Our target was a CGNR zinc finger domain-containing protein from Nocardiaceae, possibly a single domain of it. The site was a patch of helices and loops drawn from near both ends of its chain.

Target sequence: MQVVLDDYVVGASFATDLVNTSPRVWVEAGDALRDPQALHDLLDEHGLSPDALRNGRRLTGGELADVQALREEIRSILDAPTSDELVDRTDQLLQTVPHHVRLVPDAQFDYRWNALPDRRIDLTGELTLLIGYSLLGTLRTLGYERFRPCASPTCNGVFVDTSRGGRRRYCMPALCGNRINVANHRQRQRRT

Starting minibinder, 64 residues: MKKKEKWRKRDKKEAKEYYKYLKKHGTKEEIKEFKEIFKNFMKSGGFLLFQFLKGIYLKVKEKN

The two are predicted to dock like this:
């Protein structure tokens, strides 16, 4: 999977959906990444084709657990209280994957900045590069104000707003925007 | 160009089966909650909405 630094929208959208699979958001229903097939479906929804999954290779339970752990690292980045902290946390995560940046021509022979691994990497390494540079690309292009908690008082979700208008309010607009009090979100409010 | 309709057809079929099960075995609150998410899923689709429907279904099925 190529990580093109200027193409931040897909990676930011994937990061948003990924962090919102967490049992931190889905207290009663549990982890939305239930099994390897759920992770395959999430990747497919975002049009992602990791090299680690080429030729129809299936995820293992261990790889699922590694992505679930990465999800919590991404949540920590999205919880950053300042833009400087967001950059620092993202850089720390990116440093766990040996890689370099170089110009690579696209199909129209236009050079694009790419993040390339220094050696063969696994699925979590590929997602780390994609997500990390997509969050930095979003911050640089759209600003820190695009990194928001869900506006629903019953939701612990967060999101990155890459929309043209910059007016997104909810981590899951079709759910949280309708003010539907789903069982998962009601349990968060039991404690005063 | 109707590429997204193929995956939506699969998930829509499963979501309809979950709703059928919920009508028979769910409480009034569970059915009401499911129905609201189901309406939005049938309109817009999406991974997270589908997983919410499945999560409600699995929880009700486990109790029965």
């Amino acid at each position: 999977m190529q990580v093109v630094l200027d193409d931040y929208v897909v990676g930011a959208s994937f990061a948003t959906d990924l962090v919102n699979t967490s049992p931190r958001v889905w207290v009663e229903a549990g982890d939305a990444l239930r099994d390897p097939q759920a992770l395959h479906d999430l990747l497919d929804e975002h049009g992602l084709s990791p090299d680690a999954l080429r030729n129809g290779r299936r995820l293992t339970g261990g790889e699922l657990a590694d992505v679930q752990a990465l999800r919590e690292e991404i949540r920590s980045i999205l919880d950053a209280p300042t833009s400087d902290e967001l950059v620092d946390r993202t850089d720390q995560l990116l440093q766990t994957v040996p890689h370099h940046v170089r110009l690579v021509p696209d199909a129209q022979f236009d050079y694009r900045w790419n993040a390339l691994p220094d050696r063969r990497i696994d699925l979590t390494g590929e997602l780390t590069l994609l997500i990390g540079y997509s969050l930095l690309g979003t911050l640089r292009t759209l600003g820190y104000e695009r990194f928001r908690p869900c506006a629903s008082p019953t939701c612990n979700g967060v999101f990155v707003d890459t929309s043209r208008g910059g007016r997104r309010r909810y981590c899951m607009p079709a759910l949280c925007g309708n003010r539907i009090n789903v069982a998962n979100h009601r349990q968060r409010q039991r404690r005063t | 160009m109707k590429k997204k309709e193929k995956w939506r057809k699969r998930d829509k079929k499963e979501a309809k089966e979950y709703y059928k099960y919920l009508k028979k075995h769910g409480t009034k609150e569970e059915i009401k909650e499911f129905k609201e998410i189901f309406k939005n899923f049938m309109k817009s689709g999406g991974f997270l909405l589908f997983q919410f429907l499945k999560g409600i279904y699995l929880k009700v099925k486990e109790k029965n």

Every structure and change in binding you will meet came from a computer model, and none was measured. All swaps were in the binder.

## Design 1

When introduced into the starting binder, E29K+E36F had no clear effect on predicted binding. Position 29 had no steady contact either way. Phe36, in helix 2, kept glutamate's contact with target Ile180 and added Asn178, to no evident benefit.

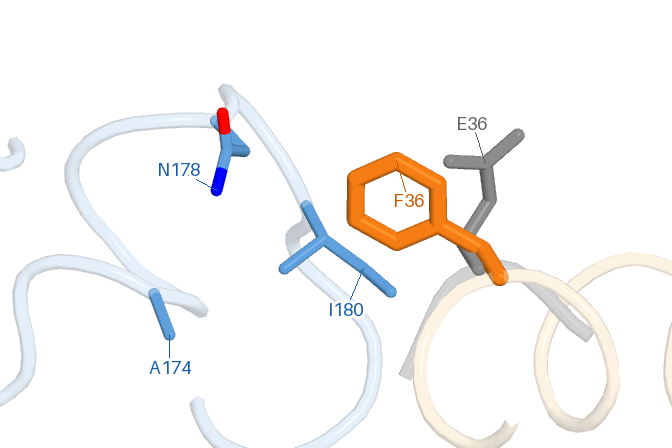
E36F beside target Asn178 and Ile180, with the old side chain gray, the new one orange and target residues blue. Here and below, any dashes link polar atoms that lie close in one sampled model; the text goes by what most predictions agree on, which may be fewer bonds.

## Design 2

The computed effect of I37V+N40A, judged against the running best, was neutral. The smaller Val37 still leaned on target Leu175, trading Val182 for Ile180. Position 40 only grazed the target before and after, so helix 2 seemed to tolerate trimming.

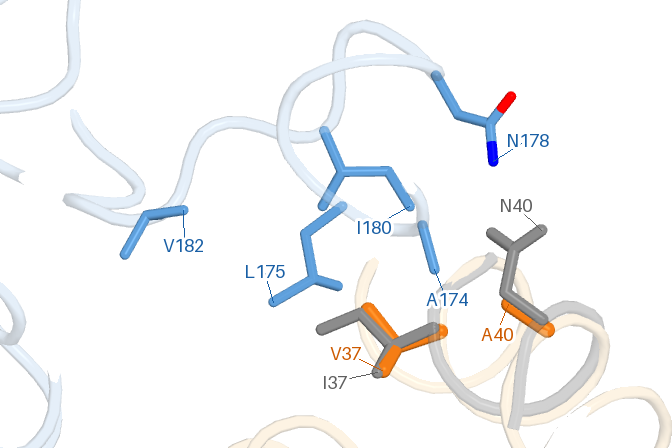
I37V+N40A near target Ala174, Leu175, Ile180 and Val182.

## Design 3

What N40L+Q51R produced was weaker predicted binding. Gln51, in helix 3, had hydrogen-bonded to target Arg34, including through backbone. Arg51 lost those bonds and brought positive charge near another arginine, a plausible cost. Leu40 stayed peripheral.

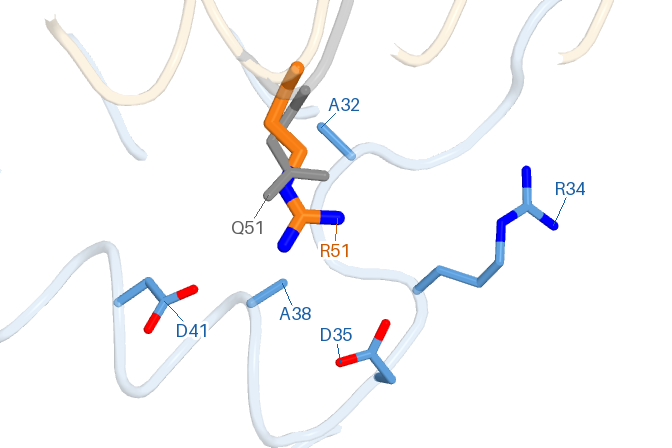
Q51R among target Ala32, Arg34, Ala38 and Asp41.

## Design 4

The N40W+Q51Y pair sharply reduced predicted affinity. Trp40 settled against target Asn178, and Tyr51 found a hydrogen bond to target Asp41. Neither apparently made up for losing the bonds to Arg34.

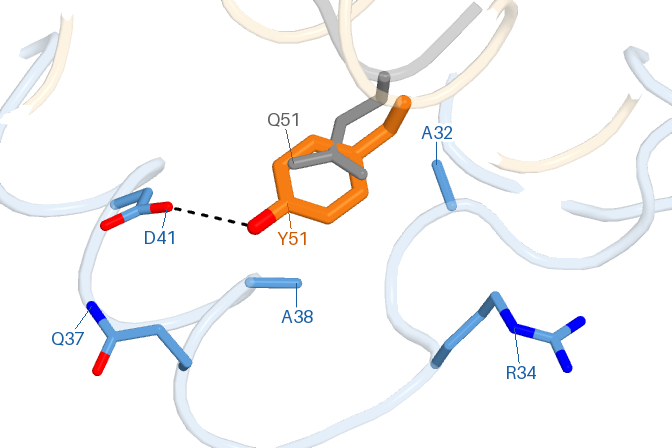
Q51Y with target Ala32, Arg34, Ala38 and Asp41.

## Design 5

The short version for E29D+Q51I: likely much worse binding. Position 29 remained out of contact, which pointed to Ile51. It still touched target Ala32, but its hydrocarbon side chain could not replace glutamine's amide, and the Arg34 bonds vanished.

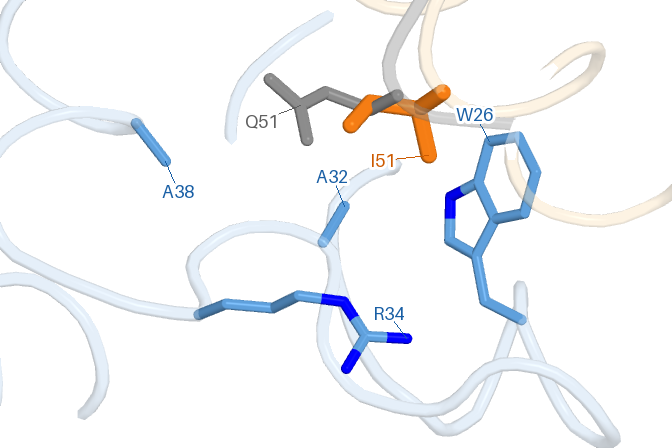
Q51I beside target Ala32 and Arg34.

## Design 6

Within the binding region, E33Q+F47Y+L49F strongly disfavored binding in the model, which could no longer place the binder reliably. Binder Phe47 had rested on target Ala38, Asp41 and Leu42, Leu49 on Leu175, and Glu33 on Val182 and Ala183. The added hydroxyl and ring may have crowded helix 3's contacts, though no swap was isolated.

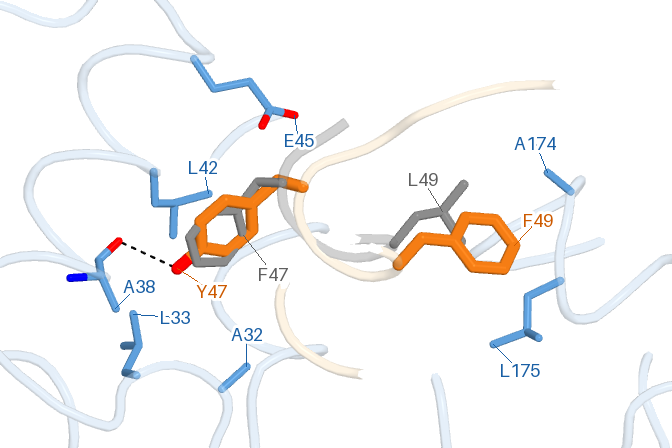
F47Y+L49F with target Ala38, Leu42, Glu45 and Leu175.

## Design 7

Once introduced, R10I+E36R+G46D badly impaired predicted binding. Ile10, in helix 1, gave up arginine's salt bridge to target Asp41, and Arg36 lost the contact with Ile180. Asp46 put negative charge in a loop that had brushed target Glu45, possibly repelling it. The binder shifted, pulling its Phe47 off target Ala38.

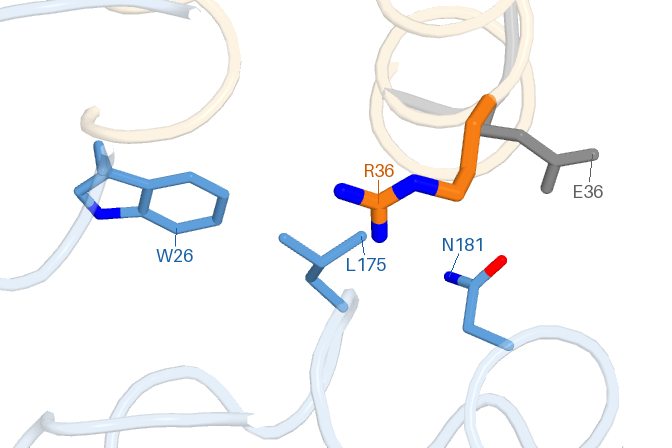
E36R near target Leu175 and Asn181, with the old binder laid onto the new pose.

## Design 8

The effect of E29M+L49S+F52Y was a large reduction in computed binding, with no trustworthy pose. Binder Leu49 and Phe52 had both covered target Leu175, and Phe52 also met Trp26. Small, polar serine may have left that greasy patch poorly covered, but the swaps could not be separated.

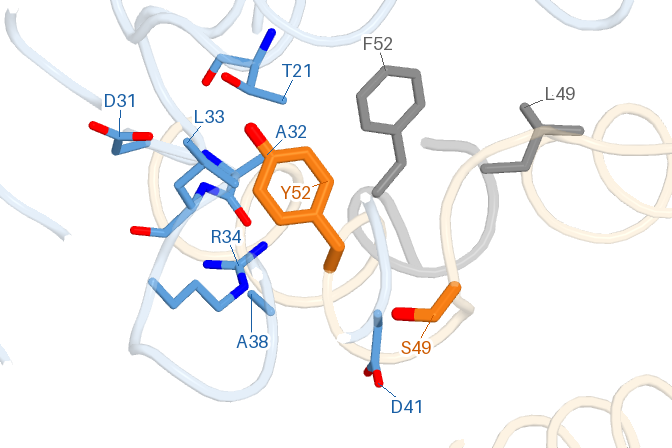
F52Y+L49S near target Ala32, Leu33 and Arg34, with the variant laid onto the earlier pose.

## Design 9

What W7R+K32E gave was tighter predicted binding, and both swaps were carried forward. Trp7, in helix 1, had only skimmed target Glu45. Arg7 lay against target Asp41 and Glu45 and formed salt bridges with Asp44 and Glu45, as the pose shifted. Position 32 made no steady contact, so matching that acidic helix with positive charge was the likelier explanation.

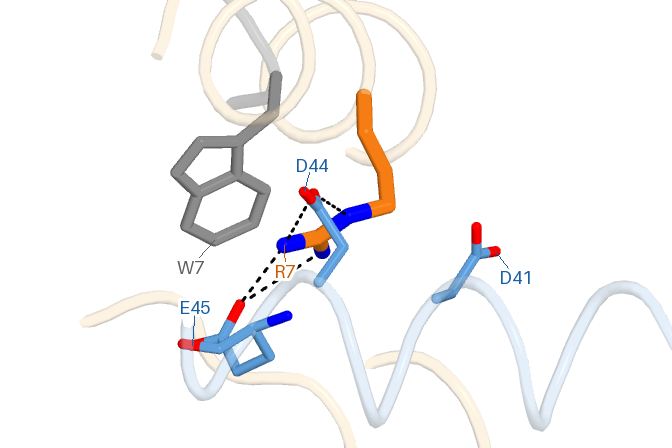
W7R facing target Asp41, Asp44 and Glu45.

## Design 10

The R7N+L48V+K59H substitutions greatly lowered predicted affinity and left the pose uncertain. Asn7 lacked the charge for arginine's salt bridges. Val48 was shorter than the leucine that had nestled among target Asp17, Asn20, Thr21 and Met172. Binder Lys59 had bonded to target Glu28's backbone, so any of these swaps could have mattered.

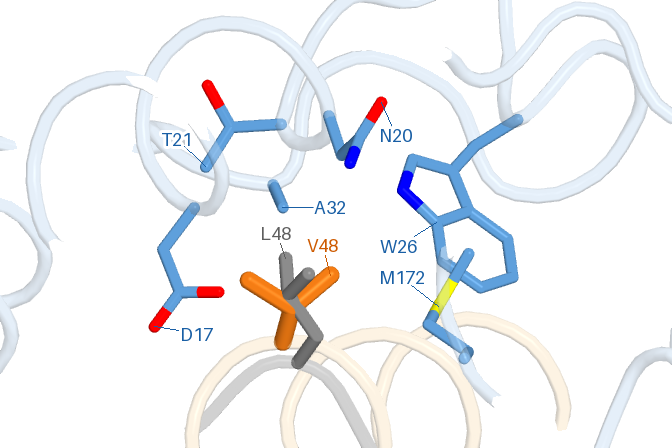
L48V among target Asp17, Asn20, Thr21 and Met172.

## Design 11

In short, E36V+N40Y likely changed nothing. In the running best, binder Asn40 now hydrogen-bonded to target Asn178 and the backbone of Ala174. Tyr40 kept the Asn178 bond and lay against both residues, perhaps an even trade. Position 36 stayed marginal.

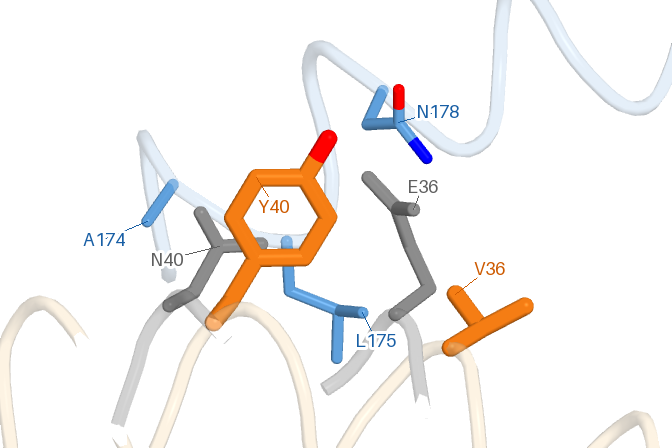
N40Y+E36V beside target Ala174, Leu175 and Asn178.

## Design 12

At the binding face, N40P+I56L favored binding in the model, and this became the running best. Pro40 exchanged asparagine's hydrogen bonds for nonpolar contact with target Ala174 and Leu175. Leu56, in helix 3, reached target Glu28 and Ala29, where isoleucine had made no steady contact. Either gain in packing could have helped.

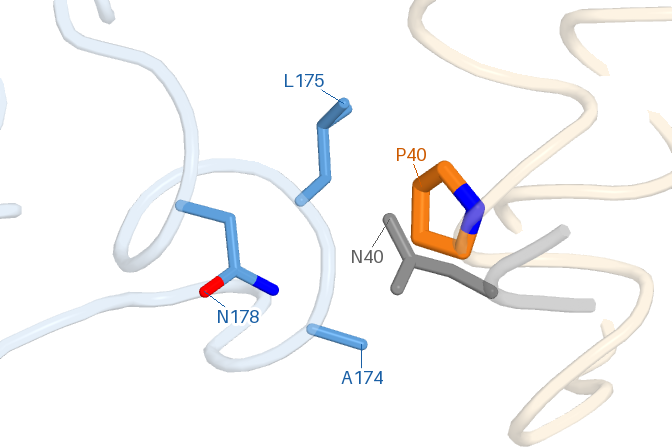
N40P with target Ala174, Leu175 and Asn178.

## Design 13

Added to this binder, F47H+L58P severely impaired predicted binding. The more polar His47 still met target Asp41 and Leu42 but lost Ala38. Pro58 dropped leucine's faint contact with target Arg34 and may have disturbed helix 3, since proline cannot donate a backbone hydrogen bond.

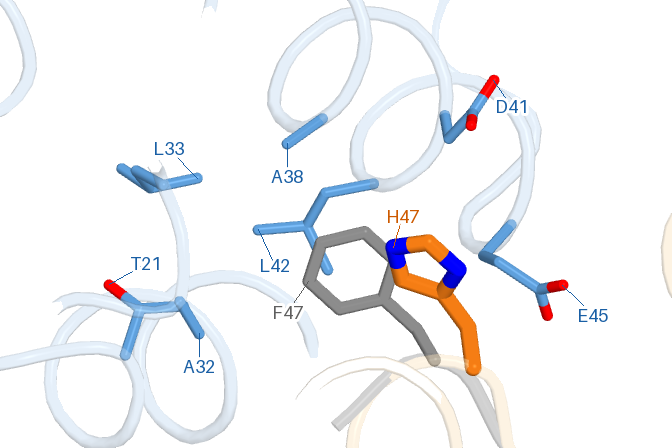
F47H among target Ala38, Asp41, Leu42 and Glu45.

## Design 14

Against the running best, the effect of K4Y+K54F+L56F was a steep predicted loss, and no dependable pose emerged. Binder Lys4 had bonded to target Glu45's backbone, Lys54 had lain along Arg34, and Leu56 against Glu28 and Ala29. Rigid rings may have fitted poorly where flexible chains had served.

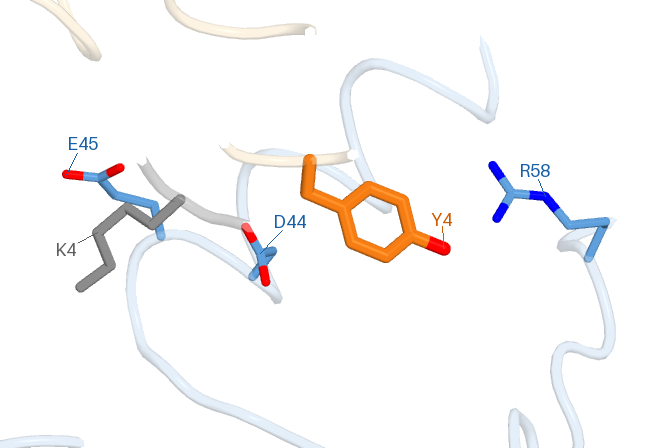
K4Y near target Asp44 and Glu45, with the variant laid onto the earlier pose.

## Design 15

What R10K+L48M+K59S yielded was weaker modelled binding. Lys10 kept arginine's charge but not its salt bridge to target Asp41, perhaps for lack of reach. Met48 traded target Asp17 for Trp26, Ser59 lost a faint touch on Glu28, and the pose moved.

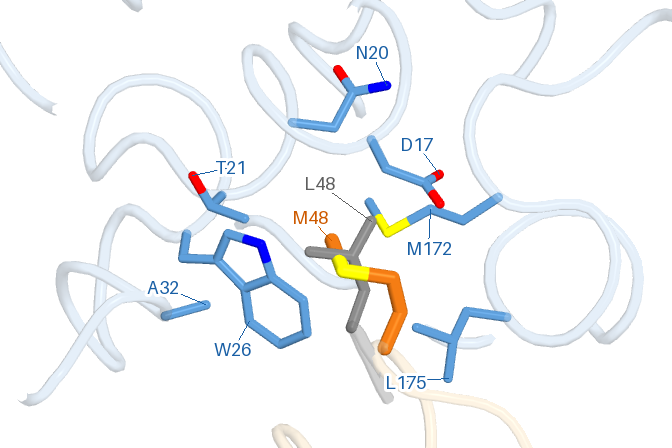
L48M among target Asp17, Asn20, Thr21, Trp26 and Met172.

## Design 16

The R7S+E36Q+Q51L combination cut predicted affinity heavily and shifted the binder. Ser7 lost the salt bridges to target Asp44 and Glu45. Leu51 touched target Ala32 and Ala38 but, like every replacement there, made no bond to Arg34. Those polar losses probably mattered more than the peripheral Gln36.

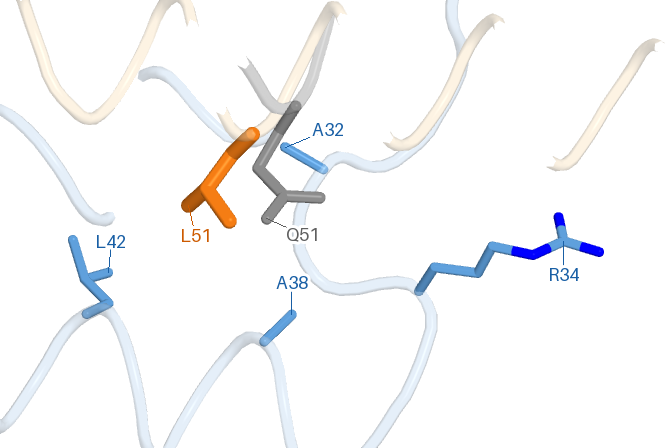
Q51L beside target Ala32, Arg34 and Ala38.

## Design 17

The verdict on E33Q+E36G+F52R: likely no change. Gln33 removed a negative charge near target Glu28 but lost contact with Val182, and Gly36 remained marginal. Arg52 lay against target Trp26, Ala29 and Met172 just as phenylalanine had, suggesting that its long stem could stand in for a ring.

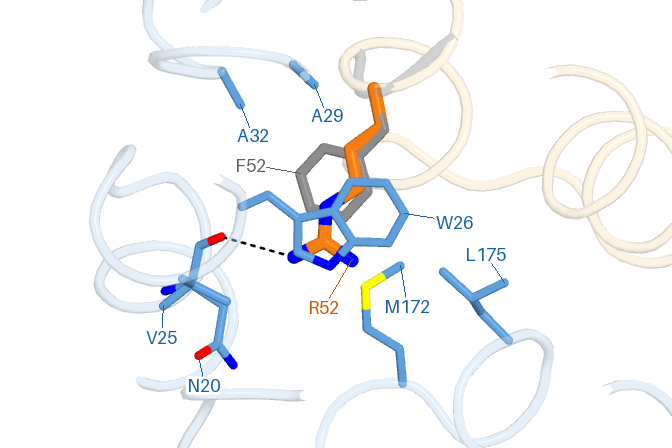
F52R with target Trp26, Ala29 and Met172.

## Design 18

Taken together, K2S+F52L+G55N favored predicted binding, and all were kept. Gly55, in helix 3, had hardly reached the target. Asn55 hydrogen-bonded to target Arg34 and the backbone of Ala29 and Asp31, as an amide can both donate and accept bonds. That probably helped, although it was not tested alone and binder Gln51 lost its backbone bond to Arg34. Leu52 held on to target Trp26 and Ala29, and position 2 stayed out of contact.

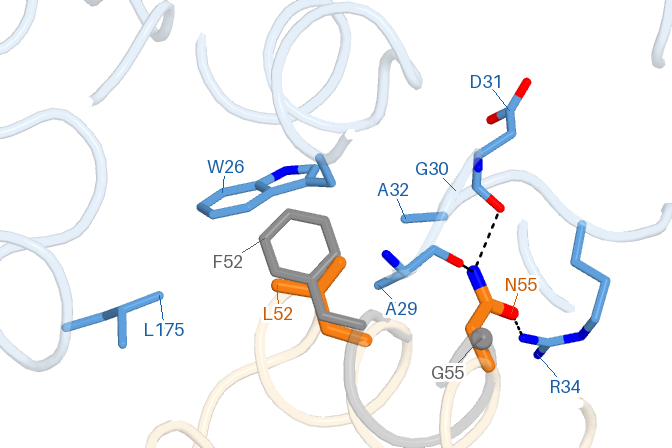
F52L+G55N with target Trp26, Ala29, Asp31 and Arg34.

## The overall best

Design 18 was the best overall, carrying K2S+W7R+K32E+N40P+F52L+G55N+I56L. Its predicted binding was far better than the start's, and its modelled interface was confident.

Final sequence: MSKKEKRRKRDKKEAKEYYKYLKKHGTKEEIEEFKEIFKPFMKSGGFLLFQLLKNLYLKVKEKN

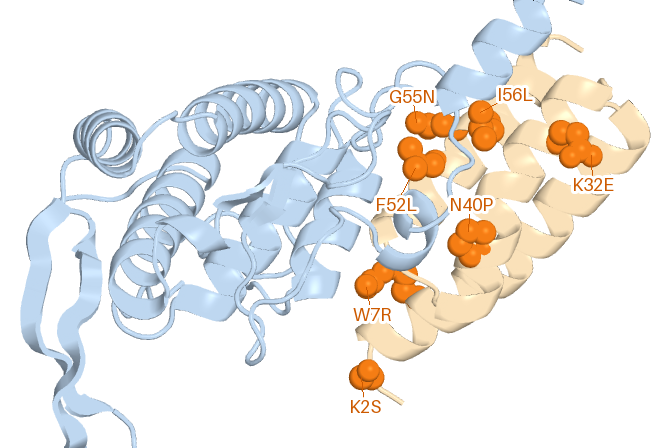
The final complex, target pale blue and binder pale orange, with side chains that differ from the start as orange spheres.

So what did this target want? The predictions favored positive charge on binder helix 1, especially Arg7, facing target Asp44 and Glu45, with Lys4 and Arg8 alongside. On helix 3, they favored hydrophobic side chains: Phe47 against target Ala38 and Leu42, Leu48 against Thr21 and Met172, and Leu49 against Leu175. At the target loop from Ala29 to Arg34, they favored the binder's Gln51 and Asn55 amides for hydrogen bonding, with Leu52 and Leu56 packing nearby. Binder helix 2 was more forgiving, with Pro40 against target Ala174 in the best design.

The predictions argued against replacing binder Gln51, removing helix 1's arginines, altering positions 47 to 49, or putting proline late in helix 3. Since the swaps always came in groups, each preference remained an inference.